Engineer: The target is an endonuclease: MLTHNDLVEIGYKWVMKRCGAALKEHKTICDEIPDILGFNQHGSFLLEAKTSIADFLVDKNKPFRTSPDDGVGDWRFFITPKGLITIDKLPPNWGLIEVSDNGKVVSVYNPFGKGNIYSQWDKCKKNFKKEYLFLYSALKKYKNEKTT

The starting minibinder is: QSYEEVFDYFRRAARRIDPDDPDALERLAQAILRYIDEAEERGSMSAEMLERFQRLNMPILAQLLSILMRRQ

The two are predicted to dock like this:
């Protein structure tokens, strides 16, 4: 049975094929703690791992989900075990990454209809200040870990 | 003094940066963020200009982070 941590590790690998850097469960002073936030030259990926319908429903009620322009990520996905969530239940502009029982990504739904293409013109509105906070906080963390 | 000239400065600084100097990497990231904060506080850029400037600098910050993470 896939755990939350299994999905985070699988999602991290998926993001790192598309991004030069990614953060797992990086905490800052802001109210949002993304499971995965990845960055490439065109934008950012937000992935949120869900293992149950109850967890998915709780996520939809978070302030930065009910006011989505206050969240981070240009391209936003739930990552779940196959069959947990149907596309019709997704919030607007959220995609879905499905993972088989053996830990392989078997489906990716792009909410912008562009397949595997993530265009600078098809992006969620986001809170740039929050996203910069994640980037700067991460830069400080990794700079300090190098200076031992 | 335009934000395009400032972006050009940051872009050139990122291209010349020593990837083995983590303090330089942090100082450049801090300079970008400080400029954005100051521009927002003074209202020297419209909301549209500020968003465009942030969008232009995001790849630079992502590159700096990527360099630091690969040194792990």
């Amino acid at each position: 049975m896939l755990t939350h941590n299994d999905l985070v590790e699988i999602g991290y690998k998926w993001v790192m094929k598309r991004c030069g850097a990614a953060l797992k469960e990086h905490k800052t002073i802001c109210d949002e703690i993304p499971d995965i936030l990845g960055f490439n030259q065109h934008g950012s990926f937000l992935l949120e791992a869900k293992t149950s319908i109850a967890d998915f429903l709780v996520d939809k009620n978070k302030p930065f989900r009910t006011s989505p322009d206050d969240g981070v990520g240009d391209w936003r996905f739930f990552i779940t075990p196959k069959g947990l969530i149907t596309i019709d239940k997704l919030p607007p502009n959220w995609g879905l990454i499905e993972v088989s029982d053996n830990g392989k990504v078997v489906s990716v739904y792009n909410p912008f209809g562009k397949g595997n293409i993530y265009s600078q013109w098809d992006k969620c509105k986001k809170n740039f200040k929050k996203e910069y906070l994640f980037l700067y906080s991460a830069l400080k963390k990794y700079k300090n870990e190098k200076t031992t | 003094q335009s934000y395009e000239e400032v972006f050009d400065y940051f872009r050139r600084a990122a291209r010349r940066i020593d990837p083995d100097d983590p303090d330089a990497l942090e100082r450049l990231a801090q300079a970008i963020l400080r400029y954005i904060d100051e521009a927002e506080e003074r209202g020297s850029m419209s909301a549209e200009m500020l968003e465009r400037f942030q969008r232009l600098n995001m790849p630079i910050l992502a590159q700096l982070l990527s360099i630091l993470m690969r040194r792990q």

Analyst: All structures here are modeled, so every effect on binding is a prediction, not a measurement.

Engineer: The first trial makes Q30K in the binder's helix 2, with L61F, L64K and M69F in helix 3. What happens?

Analyst: The set is expected to hurt, so the starting design remains the template. F61 loses target Y132, K64 gives up a faint touch on target L139, and F69 trades target A21 for A138. Thinner hydrophobic coverage may be responsible, but no mutation is isolated.

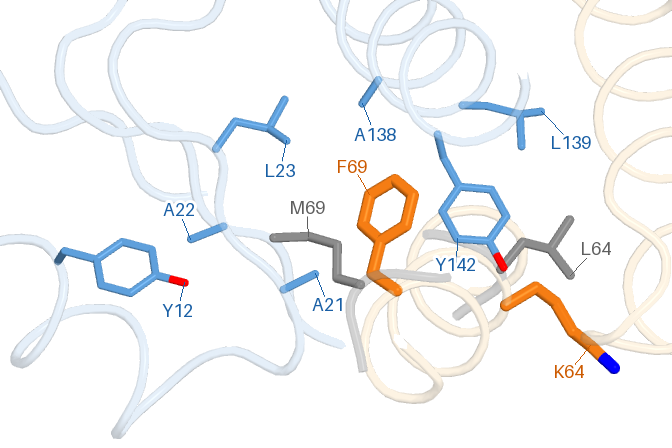
M69F and L64K near target A21, L139 and Y142, with old side chains gray, new ones orange and target residues blue. Only one of the repeated predictions is pictured each time, with dashes for its possible hydrogen bonds; the description keeps to bonds found in a majority of the models.

Engineer: What about L68D and Q72Y, at the binder's C-terminal end?

Analyst: They are computed to be unfavorable. D68 forms a salt bridge with target K146, which Y72 also touches, but leucine's contacts with target L139 and K143 disappear, as does binder D23's salt bridge. An exposed charge pair may be poor compensation.

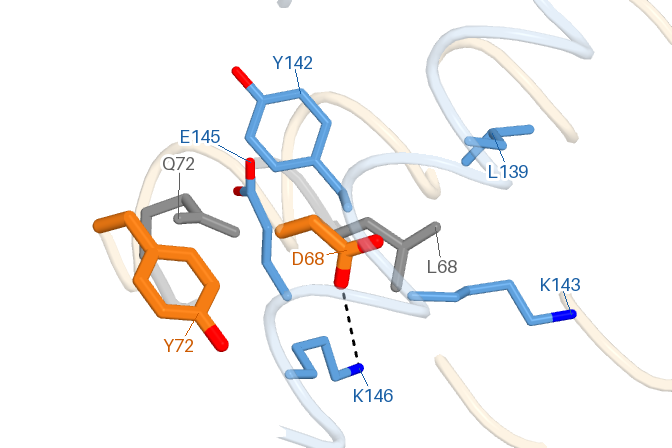
L68D and Q72Y with target L139, Y142, K143 and K146.

Engineer: And L33M in helix 2 with M58L in helix 3?

Analyst: This pair is expected to help and enters the template. M33 still lies against target Y132 and Y136. L58 keeps target F128, E131 and Y132, but loses L135 and a backbone hydrogen bond. The contacts don't explain the gain.

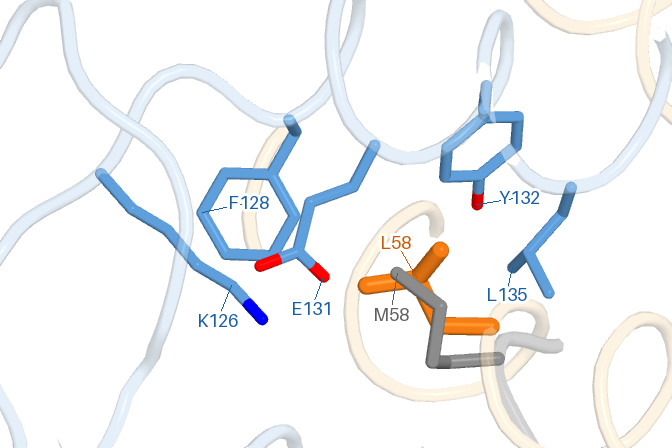
M58L with target F128, E131, Y132 and L135.

Engineer: How do I36V and L65F fare?

Analyst: The computed effect is unfavorable, and the template stands. The shorter V36 no longer reaches target Y132. F65 extends beyond target A21 and A138 to L23, L135, L139 and Y142, but touching more residues need not mean fitting better.

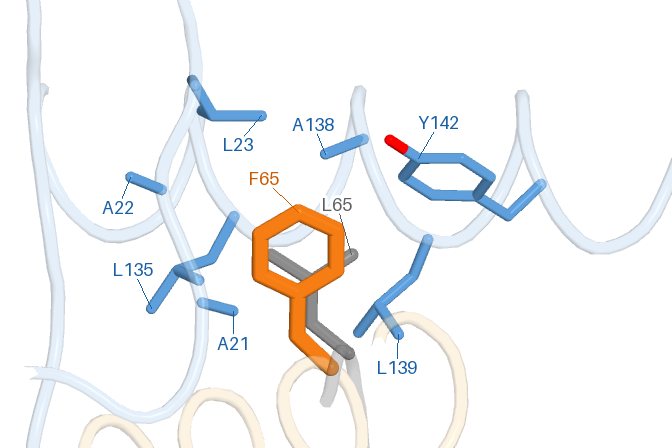
L65F with target A21, L23, L135, A138, L139 and Y142.

Engineer: Next come N57T and L64M, both in helix 3.

Analyst: These are computed to be favorable, and both carry forward. N57 only grazed target Y132, whereas T57 hydrogen-bonds to it. M64 keeps leucine's contact with target L139. Binder Q30 also gains a hydrogen bond to target Y136, and binder R55 a salt bridge to target D74. These polar links may account for the gain.

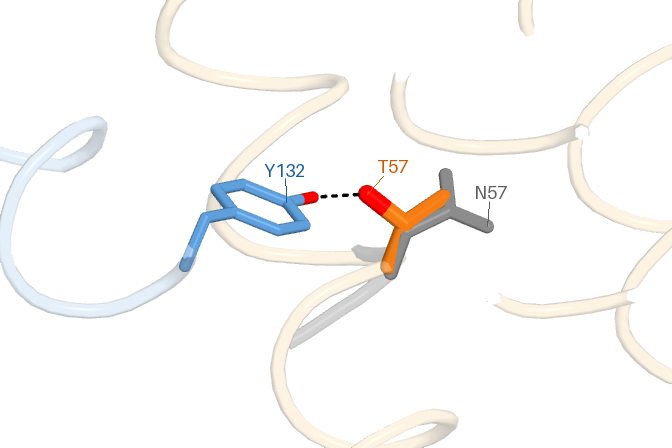
N57T beside target Y132.

Engineer: What do E40D and Q54Y do?

Analyst: They are expected to hurt badly. D40 preserves the salt bridge to target K129, and Y54 adds hydrogen bonds to target K126 and E131. However, binder E26 loses target Y136 and binder R55 loses target D74, suggesting that the bulky ring shifts the binder.

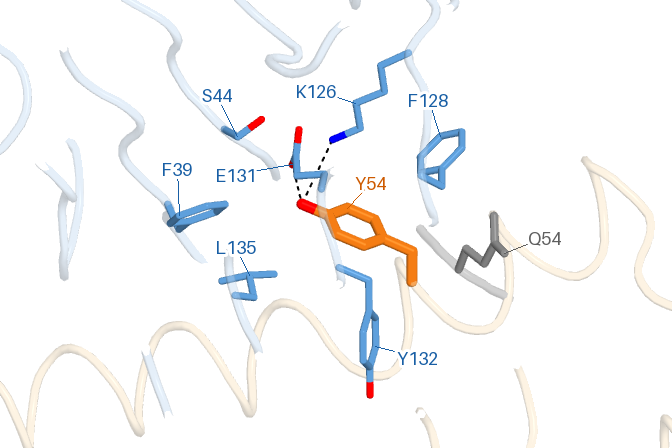
Q54Y with target K126, F128, E131 and Y132.

Engineer: Consider E26L, I32K, S66M and M69R together.

Analyst: That combination is computed to be strongly unfavorable. L26 surrenders glutamate's hydrogen bond to target Y136 and salt bridge to target K143. K32 leans on target Y132, M66 loses serine's hydrogen bond to the backbone of target G20, and R69 loses target Y142. Binder T57's hydrogen bond also goes, so the cause is hard to assign.

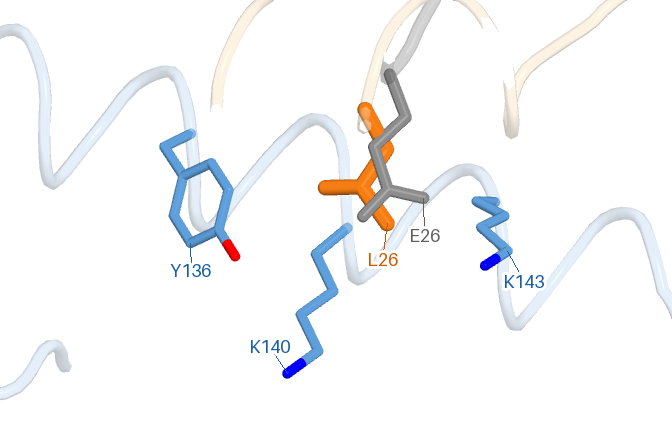
E26L with target Y136, K140 and K143.

Engineer: What about E26V with S66K?

Analyst: Those are expected to help, making a new template. V26 rests against target Y136, L139, K140 and K143, while K66 touches target G20 without a hydrogen bond. The polar bonds at both positions are therefore dispensable here. Compact valine may suit a surface made of leucine and the nonpolar stems of lysines.

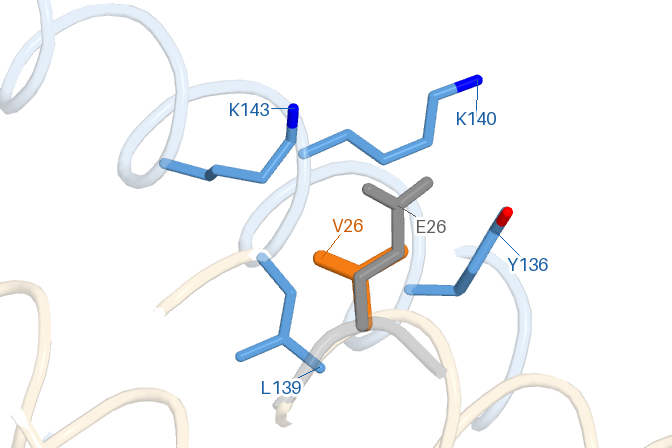
E26V with target Y136, L139, K140 and K143.

Engineer: And L58I with L65F?

Analyst: The pair is computed to be highly unfavorable, with no reliable binding arrangement to read contacts from. Previously, L58 sat against target F128, E131 and Y132, and L65 against target A21, L23, A138 and L139. Isoleucine's branch near the backbone, or phenylalanine's bulk, may fit poorly.

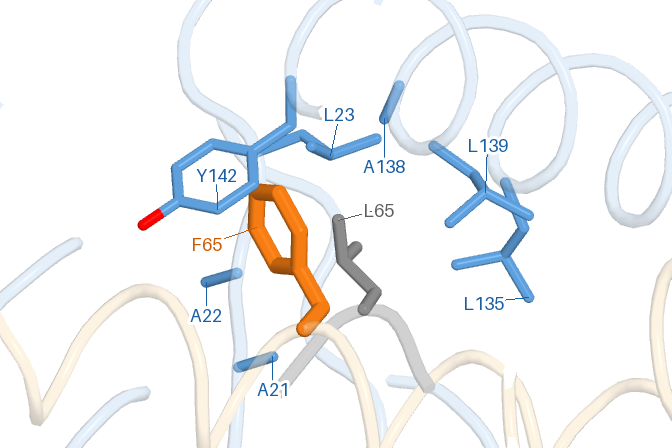
L65F with target A21, L23, A138 and L139.

Engineer: How about Q30V and M33S in helix 2?

Analyst: They are expected to hurt substantially. V30 loses both packing and a hydrogen bond with target Y136. S33 hydrogen-bonds to target Y132 but also abandons Y136, as does binder V26. Shorter side chains seem to leave that ring uncovered.

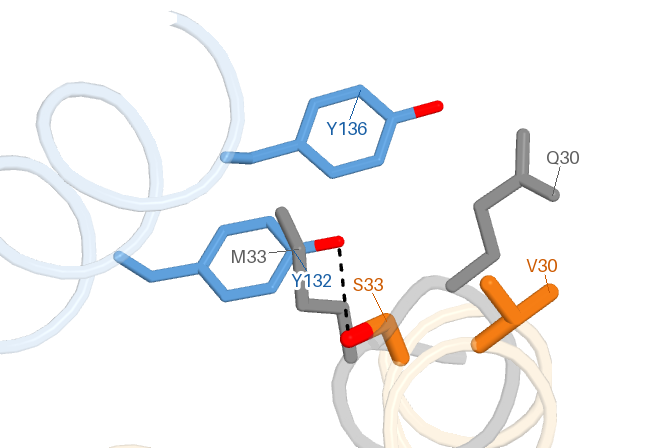
M33S and Q30V with target Y132 and Y136.

Engineer: What comes of P59A and A62W in helix 3?

Analyst: The result is computed to be unfavorable. A59 loses target Q41. Where alanine touched only target F39, W62 spreads over F39, N40 and Q41 and hydrogen-bonds to F39's backbone. Meanwhile binder V26 and Q30 lose contacts along the target helix, perhaps because tryptophan tilts the binder.

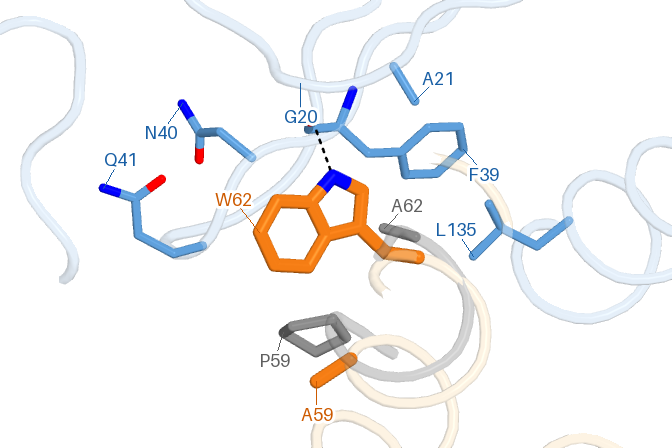
A62W and P59A with target F39, N40 and Q41.

Engineer: Now take Q54E, L58E, L61N and L65M.

Analyst: These are expected to hurt severely, and the model cannot place the binder with confidence. The original residues covered target F128, Y132, L135 and L139. Putting charged or polar groups in place of L58 and L61 probably undermines that hydrophobic core, and E58 might also repel target E131.

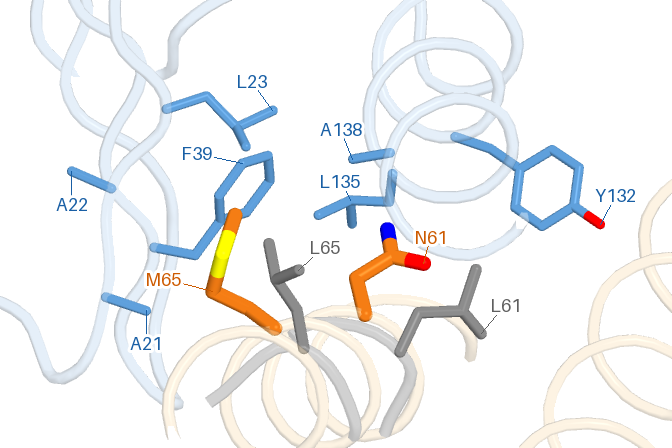
L65M and L61N with target A21, Y132, L135 and A138.

Engineer: What about S2T, L25M, Q30E and M69F?

Analyst: Together they are computed to be favorable, and all join the template. T2 has no lasting target contact, M25 just brushes target L139, and E30 keeps the hydrogen bond to target Y136. F69 expands from target Y142 to M16, A21 and A22. Filling that nonpolar patch is a plausible benefit, although M69F was also in the first trial's unfavorable set.

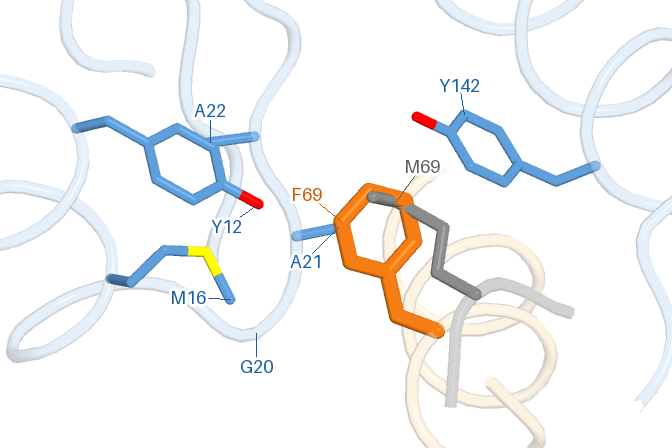
M69F with target M16, A21, A22 and Y142.

Engineer: And R27A, Q54L, M64L and F69M?

Analyst: This set is expected to hurt considerably. Position 27 stays clear of the target, L54 adds target K129, and L64 keeps target L139. M69 loses target M16 and A22, and binder R55's salt bridge disappears. That fits a role for phenylalanine at 69 without isolating it.

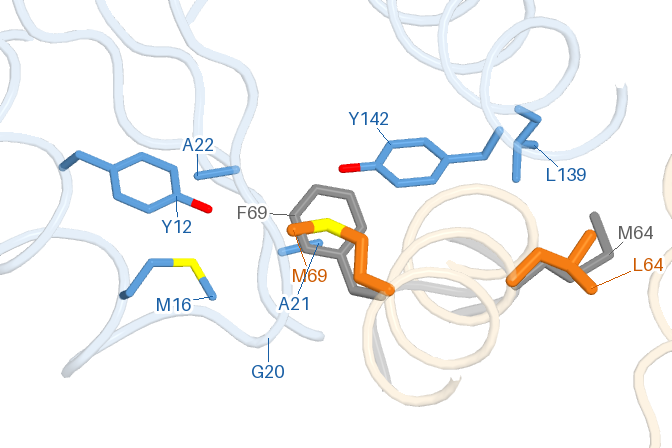
F69M and M64L with target M16, A22, L139 and Y142.

Engineer: What do D23A and Q63N change?

Analyst: Their computed effect is essentially neutral, so the template is kept. A23 loses the salt bridge to target K143, and position 63 makes no steady contact either way. That peripheral charge pair seems to matter little.

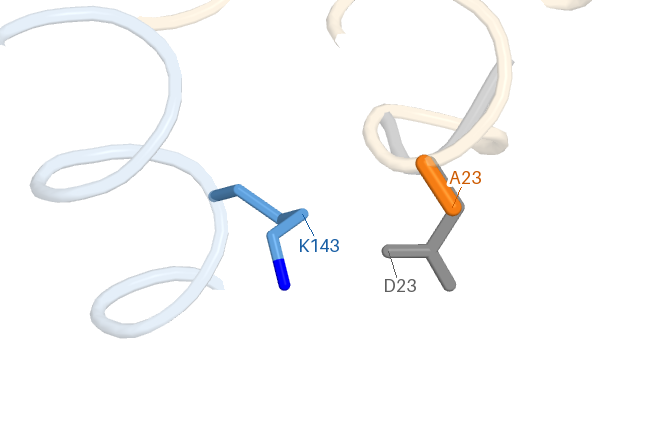
D23A beside target K143.

Engineer: How do E30I and L65Y fare?

Analyst: They are computed to be very unfavorable, yielding no dependable pose. Isoleucine cannot make E30's hydrogen bond to target Y136. Tyrosine brings bulk and a hydroxyl to where L65 met target A21, A138, L139 and Y142. Either could be responsible.

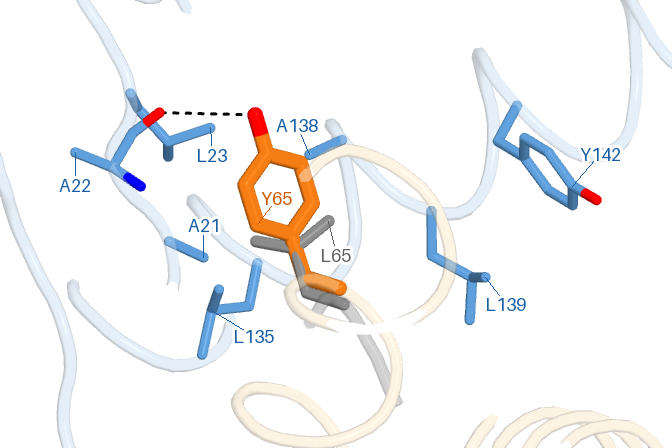
L65Y with target A21, A138, L139 and Y142.

Engineer: Which design comes out best?

Analyst: The template that gained S2T, L25M, Q30E and M69F, which also carries E26V, L33M, N57T, M58L, L64M and S66K. It is predicted to bind far better than the start, with a confidently modeled interface.

Its sequence is: QTYEEVFDYFRRAARRIDPDDPDAMVRLAEAIMRYIDEAEERGSMSAEMLERFQRLTLPILAQMLKILFRRQ

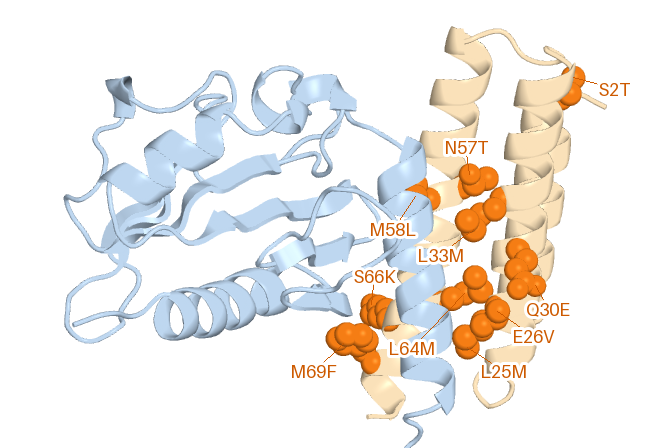
The final complex, with the target pale blue, the binder pale orange and side chains differing from the start as orange spheres.

Engineer: So what does this target want from a binder?

Analyst: The predictions favor hydrophobic coverage of the target helix running from F128 to K143. On the binder, that means leucines at 58, 61, 65 and 68, valine at 26, methionine at 33 and 64, and isoleucine at 36. Phenylalanine at 69 appears to suit the patch formed by target M16, A21, A22 and Y142.

They also favor hydrogen bonds to the target's tyrosines: binder T57 to Y132, and glutamine or glutamate at 30 to Y136.

Since mutations came in groups, the warnings are inferences. Avoid aromatics at binder positions 54, 62 and 65, polar replacements for the core leucines, and shorter side chains at 30, 33 and 36. Extra contacts in one spot often came with losses elsewhere and weaker predicted binding.